Redesigning a minibinder against a polymer-forming protein from Actinomycetes

The target is a polymer-forming protein from Actinomycetes, or possibly one domain of it.

Target sequence: MDHEHALDIHILADGSEERRQPWVITDGHERLTGAHSGGVCVHAEASFEVARRGRLSGSLSLQPGSSARIAGQHAGSLHVGAGAVAEVVGDQSGSVHVEDGGLVKVHPGGKLAGSLHVAGLVENRGIRGGPVQVSGGVVEDLDGGSVKQPTKGPRGENVYRW

Starting minibinder: SKLLKVFEKVLKFVKNKDSKYAAVDFLENNFGDLKEYIEDFAEEIKSSSSDPDDQEKIDELKEVFDQLRANVDDIENVIKSLEIMIDLLK

Predicted complex (target, then binder):
Amino acid sequence: MDHEHALDIHILADGSEERRQPWVITDGHERLTGAHSGGVCVHAEASFEVARRGRLSGSLSLQPGSSARIAGQHAGSLHVGAGAVAEVVGDQSGSVHVEDGGLVKVHPGGKLAGSLHVAGLVENRGIRGGPVQVSGGVVEDLDGGSVKQPTKGPRGENVYRW
Amino acid sequence: SKLLKVFEKVLKFVKNKDSKYAAVDFLENNFGDLKEYIEDFAEEIKSSSSDPDDQEKIDELKEVFDQLRANVDDIENVIKSLEIMIDLLK
Repeated sequence: MDHEHALDIHILADGSEERRQPWVITDGHERLTGAHSGGVCVHAEASFEVARRGRLSGSLSLQPGSSARIAGQHAGSLHVGAGAVAEVVGDQSGSVHVEDGGLVKVHPGGKLAGSLHVAGLVENRGIRGGPVQVSGGVVEDLDGGSVKQPTKGPRGENVYRW
Repeated sequence: SKLLKVFEKVLKFVKNKDSKYAAVDFLENNFGDLKEYIEDFAEEIKSSSSDPDDQEKIDELKEVFDQLRANVDDIENVIKSLEIMIDLLK
């Protein structure tokens, strides 16, 4: 089965749930300037932007050969497929999953505040501060890129505060 | 509280997913909204309570949630963290 989530379950503030279709972008360029709480799937040769005032709280999935730019805020997961490119100028606070052949570029001022799972390449010229799992890929801190160190919680666990 | 109902529902859905991947996907599709609900709840308590124990509970709730998000692939730990959050909200 094609696994776009026709059955995406979103939990509402009152504890009820809602079934949502993801926003599928098959061509061209789409730009989010307000709030969106559903998932977004970007197909090959299409592109997507979370504008400076945009706020995406659902997942962002980049199919092979697609691209995205996060200038605003993204609090959901970011999945970057082979040959896909994500550019982070704003705040990525959900997890990041970079497939072999995928690329994430964090620009000056950009933030990666979630967990990072890298089979492809991450070029950090901003700030990253979350757990990192590398499975054949590379994370490079370049040109003043920095790593925010965690603090220790009560049980010795790493705590990433932003 | 409504936030208690939210996290009880989250725990229910996480436990009922067919696979680890499905549970992680569900969580990550909801993390942004859940964080906003926690922040809204925290603001309500800040404006309506002078009890330092309430603020300490809120700080712990936020901490456990941030840890949960940071380690979402560890589903057993996620379930434990959700149970802690639920206990804090009772």

All structures and binding outcomes described here were computed rather than measured.

The first step made N71D in a loop of the binder, where Asn71 only grazed the target's Pro131. The change had no predicted effect on binding. Asp71 remained at the fringe, brushing the target's Ser115 and Pro131, which may be why its charge mattered little. Salt bridges appeared elsewhere, from binder Asp33 and Glu36 to target Arg20 and Arg55, without net benefit. The starting design remained the current lead.

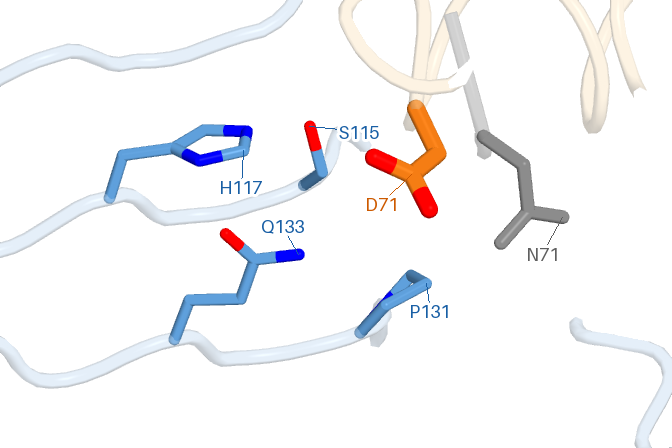
N71D near target Ser115, His117, Pro131 and Gln133, with the old side chain in gray, the new one in orange and target residues in blue. In every panel, a dashed line is a polar contact in that particular model; only those that persist from model to model count as bonds in the text.

Next came F26Y+E28Y+Y37F, all in the binder's second helix. Phe26 had packed against the target's Ile9 and Ile11, and Glu28 had hydrogen-bonded to its Ser77 and Ser95. Tyr37 had rested on target Leu12 and Ala13 while bonding to the backbone of Ile11 and Ala13. The combination was predicted to weaken binding and was dropped. The variant could not be placed reliably on the target, so its contacts were unknown. Adding a hydroxyl beside hydrophobic residues, replacing a carboxylate with a bulky ring and removing a bonding hydroxyl could each have been costly.

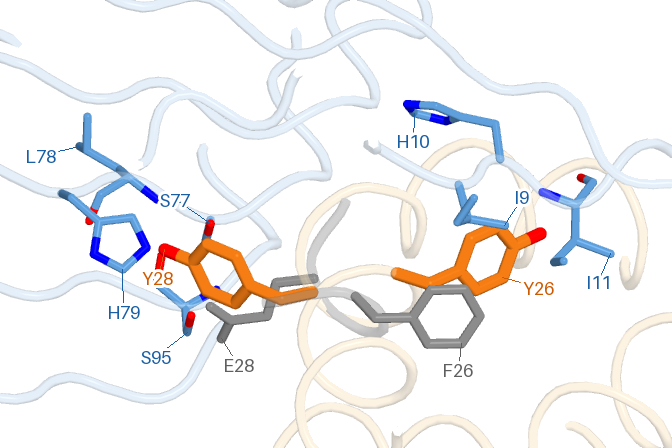
F26Y and E28Y, overlaid on the starting design's pose, near target Ile9, Ile11, Ser77 and Ser95.

I84D altered a residue in the binder's fourth helix that had no lasting contact with the target. Bearing this substitution, the binder was predicted to bind with unchanged strength. Asp84 found no steady partner either, which probably explains the indifference, and the change was not kept.

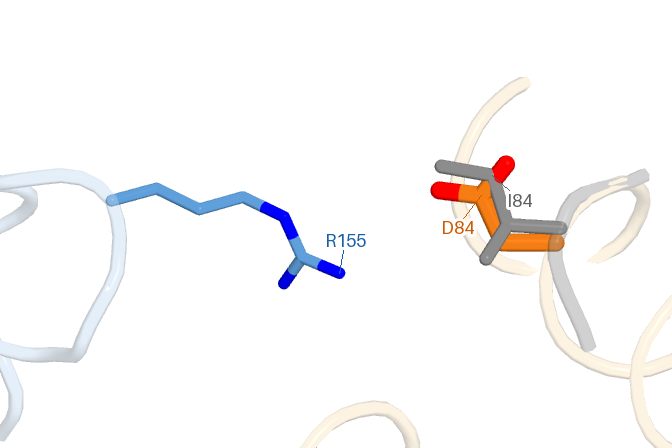
I84D and the target's Arg155.

The following step combined V6T+F13N+Q67E. In the binder's first helix, Val6 had packed on target Ala13, and Phe13 on target Ile9, Ile11 and Glu17. Gln67, in the third helix, had leaned on target Val159. Applied to the current lead, the set was binding-neutral in the prediction. Thr6 packed on target Ile11 and bonded to the backbone of Leu12, Ala13 and Gly15. Asn13 bonded to target Glu17, while Glu67 formed a salt bridge with target Arg155 and touched Glu157. These gains may have been offset by losing the phenyl ring's packing and the salt bridge from binder Lys9 to target Glu17. None of the changes was retained.

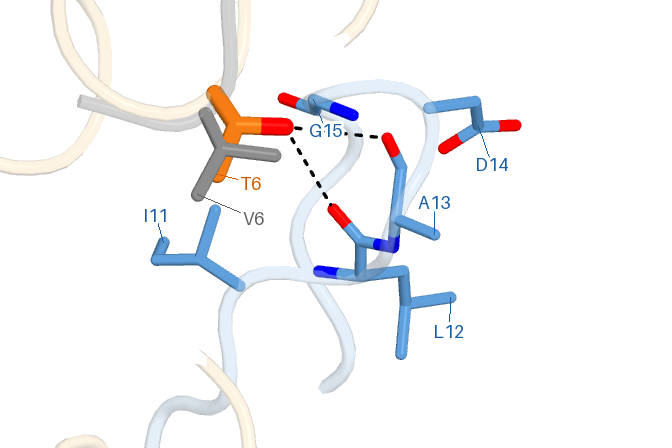
V6T beside the target stretch from Ile11 to Gly15.

F26M replaced the binder ring that lay against target Ile9 and Ile11. The variant's expected affinity was conserved. Met26 barely reached Ile11, and binder Asn29 lost its bond to the backbone of target Ser59. Such tolerance suggested that the ring's packing was not essential, at least with a flexible hydrophobic replacement. The current lead kept Phe26.

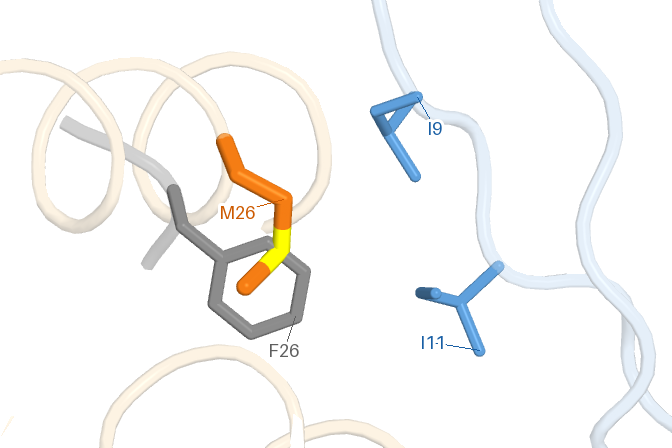
F26M with target Ile9 and Ile11.

The K15L+Y21I+N77F variant was then built from the current lead. These binder positions, in the first, second and fourth helices respectively, had all lacked steady target contacts. Toward the target, the variant was the stronger predicted binder, and it became the current lead. Leu15 and Ile21 made no lasting contact, but Phe77 packed on the target's Arg155 and Glu157. An aromatic ring can lie against a guanidinium group or the carbon stems of long charged side chains. That offered a plausible explanation, although the share of each change was not isolated.

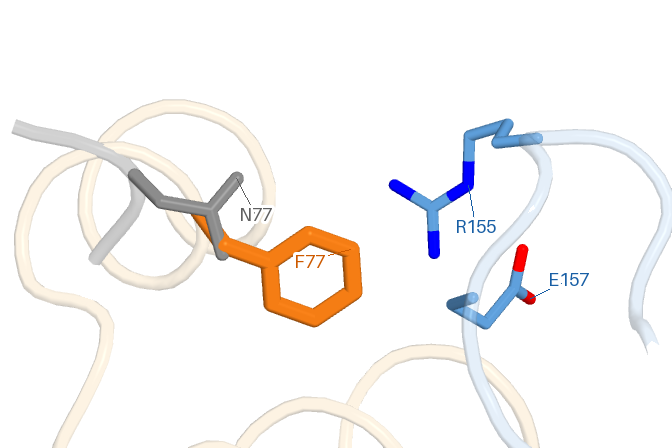
N77F with target Arg155 and Glu157.

Q67S shortened the third-helix residue of the binder that packed on target Val159. The change was computed to be favorable and was carried forward. Ser67 touched and hydrogen-bonded to target Glu157, and binder Ser81 gained a bond to target Arg155, although the salt bridge from binder Glu63 to target Arg161 disappeared. A small hydroxyl side chain may have let this stretch of the target settle closer. Unlike the glutamate tried earlier, it also put no negative charge beside Glu157.

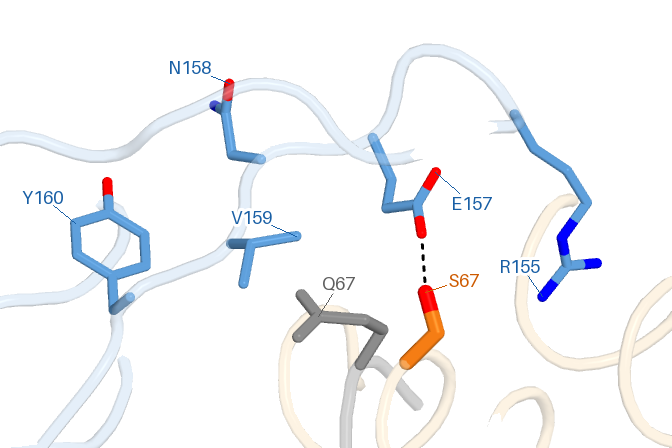
Q67S with target Arg155, Glu157, Asn158, Val159 and Tyr160.

The next step was K5R+E28D. Lys5, in the binder's first helix, had skimmed target Asp14 and Gly15. Glu28 had packed on target Gly94 and Ser95, bonding to both the backbone and side chain of that serine. The pair was predicted to strengthen binding and joined the current lead. Arg5 bonded to the backbone of target Asp14. Asp28 preserved the glutamate's contacts and also packed on target Gly76 and Ser77, while binder Asn29 gained a bond to the Ser77 backbone. The shorter acid seemed well suited to this surface of small residues, but Arg5 may have contributed too.

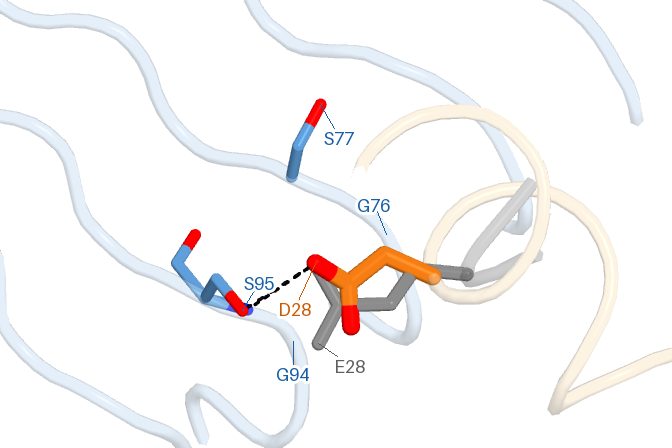
E28D with target Gly76, Ser77, Gly94 and Ser95.

D33R reversed the charge of a second-helix residue of the binder that hydrogen-bonded to target Ser37. With this substitution, the binder was expected to bind less strongly, so Asp33 stayed. Arg33 packed on target His10 and Ser37, bonding to the histidine and to the serine's backbone, but binder Glu36 lost its salt bridge to target Arg55. The new contacts did not explain the decline. A positive charge may have been unwelcome in a region with target arginines nearby.

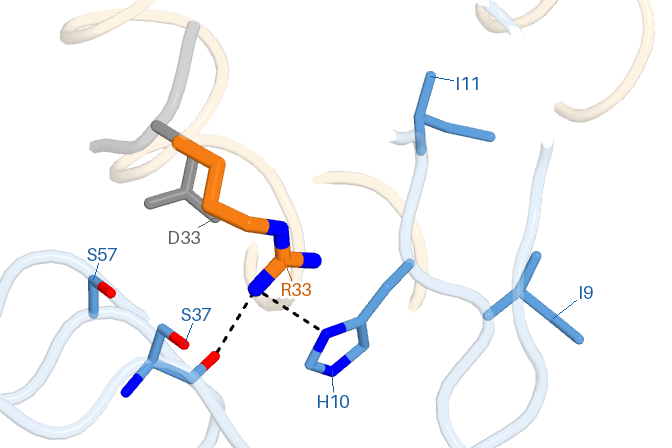
D33R with target Ile9, His10, Ile11, Ser37 and Ser57.

D28T revisited the binder aspartate that sat on target Gly76, Ser77, Gly94 and Ser95 and bonded to Ser95. Applied to the current lead, it disfavored binding in the model and was discarded. Thr28 kept most of the packing but lost all contact with Ser95. Since glutamate and aspartate had both bonded to that serine, a carboxylate able to accept hydrogen bonds was probably what the site needed.

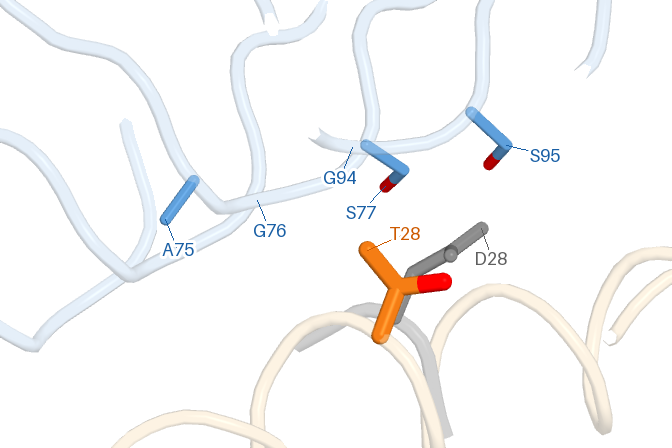
D28T with target Ala75, Gly76, Ser77, Gly94 and Ser95.

K2D changed the start of the binder's first helix, where Lys2 lightly touched target Ala13 and Asp14. Predicted affinity was conserved. Asp2 packed against target Asp14 despite their like charges, perhaps because water screened them at this edge of the interface. The current lead retained Lys2.

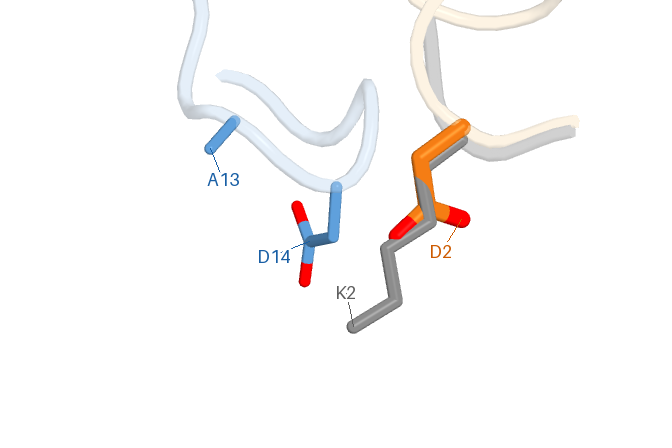
K2D with target Ala13 and Asp14.

The V72I variant enlarged a binder loop residue that had only faint contact with target Ser95 and Ser115. It was modelled as the stronger binder and became the current lead. Ile72 touched those serines just as faintly, so its own contacts did not account for the gain. However, binder Arg69 now bonded to target Ser93 and the Ala75 backbone, and binder Ser67 to target Arg155, while some polar contacts of the second helix lapsed. The added bulk may have adjusted the loop and repositioned its neighbors.

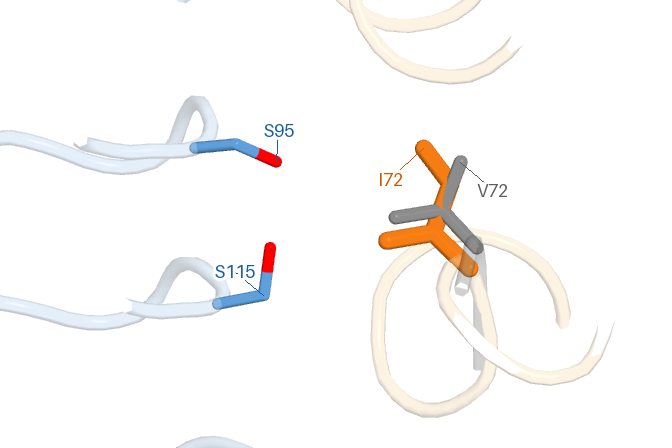
V72I with target Ser95 and Ser115.

G32V added a side chain in the binder's second helix, where Gly32 had no steady target contact. Its computed effect was favorable, and it was kept. Val32 packed on target Ser57, and binder Asn29 recovered a hydrogen bond to target Ser77 that had lapsed in the previous step. The valine probably filled a space that glycine had left empty.

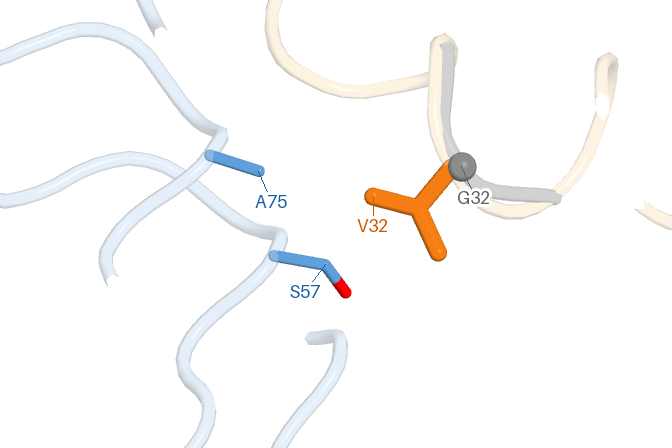
G32V with target Ser57 and Ala75.

R5N+N71R+D73I touched the binder's first helix and the loop after its third. By then, Arg5 only brushed target Asp14 and Gly15. Asn71 packed on target Glu157 and Asn158 and bonded to the Asn158 backbone, while Asp73 bonded to target His117. The set was predicted to weaken binding greatly and was dropped. Asn5 stayed marginal, Arg71 kept only the packing on Glu157, and Ile73 lay against target Ser115, His117, Pro131 and Gln133 without bonding. Binder Val32 and Asp33 also lost their hold on target Ser57 and His10. Broader packing apparently could not replace the loop's hydrogen bonds, though no single change could be blamed.

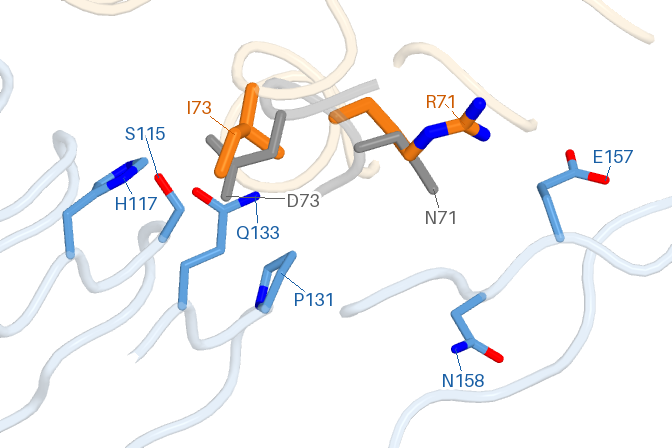
N71R and D73I with target Ser115, His117, Pro131, Gln133, Glu157 and Asn158.

F26L+N30S shortened residues in the binder's second helix. Phe26 had packed on target Ile11, and Asn30 had hydrogen-bonded to the backbone of target Ile9 and Ile11. Bearing both substitutions, the binder was predicted to bind less strongly, and neither was kept. Leu26 and Ser30 both fell out of steady contact, and binder Lys9 and Asp25 lost bonds to target Gly15 and His97. Because methionine had been tolerated at position 26, the loss of Asn30 was the likelier cause, though this was not tested alone. An asparagine amide can both donate and accept hydrogen bonds along a strand's backbone, where serine may have been too short.

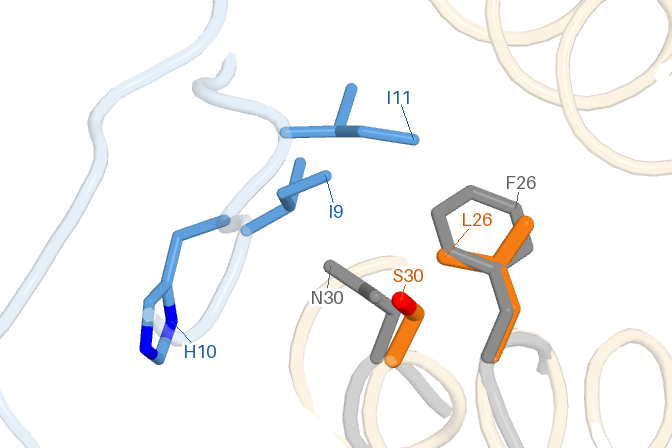
F26L and N30S with target Ile9, His10 and Ile11.

The best design overall carried K5R+K15L+Y21I+E28D+G32V+Q67S+V72I+N77F. It was predicted to bind far better than the starting design, with a confidently modelled interface.

Final minibinder: SKLLRVFEKVLKFVLNKDSKIAAVDFLDNNFVDLKEYIEDFAEEIKSSSSDPDDQEKIDELKEVFDSLRANIDDIEFVIKSLEIMIDLLK

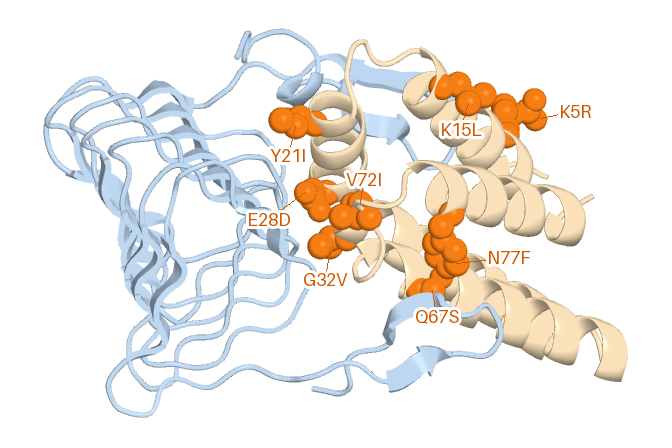
The whole final complex, with the target in pale blue, the binder in pale orange and side chains that differ from the start as orange spheres.

Taken together, the predictions favored an interface centered on the binder's second helix. They favored a carboxylate at position 28 for target Ser95, with aspartate in the best design, and a small hydrophobic side chain at 32 for target Ser57. Asn30 and Tyr37 supplied hydrogen bonds to the target backbone between Ile9 and Ala13, and Asn29 to target Ser59 and Ser77. Binder Phe13 and Phe26 covered the target's isoleucines, although methionine also served at 26.

Farther along the binder, the predictions favored a small hydroxyl at 67 and isoleucine at 72. The best design also placed an aromatic ring at 77 against target Arg155 and Glu157, with polar Asn71 and Asp73 bonding to target Asn158 and His117. They argued against threonine at 28 and arginine at 33, and, from combined changes only, against stripping hydrogen-bonding groups from positions 30, 37 and 73 or placing arginine at 71. Adding acids at the peripheral positions 2 and 84 brought no predicted benefit.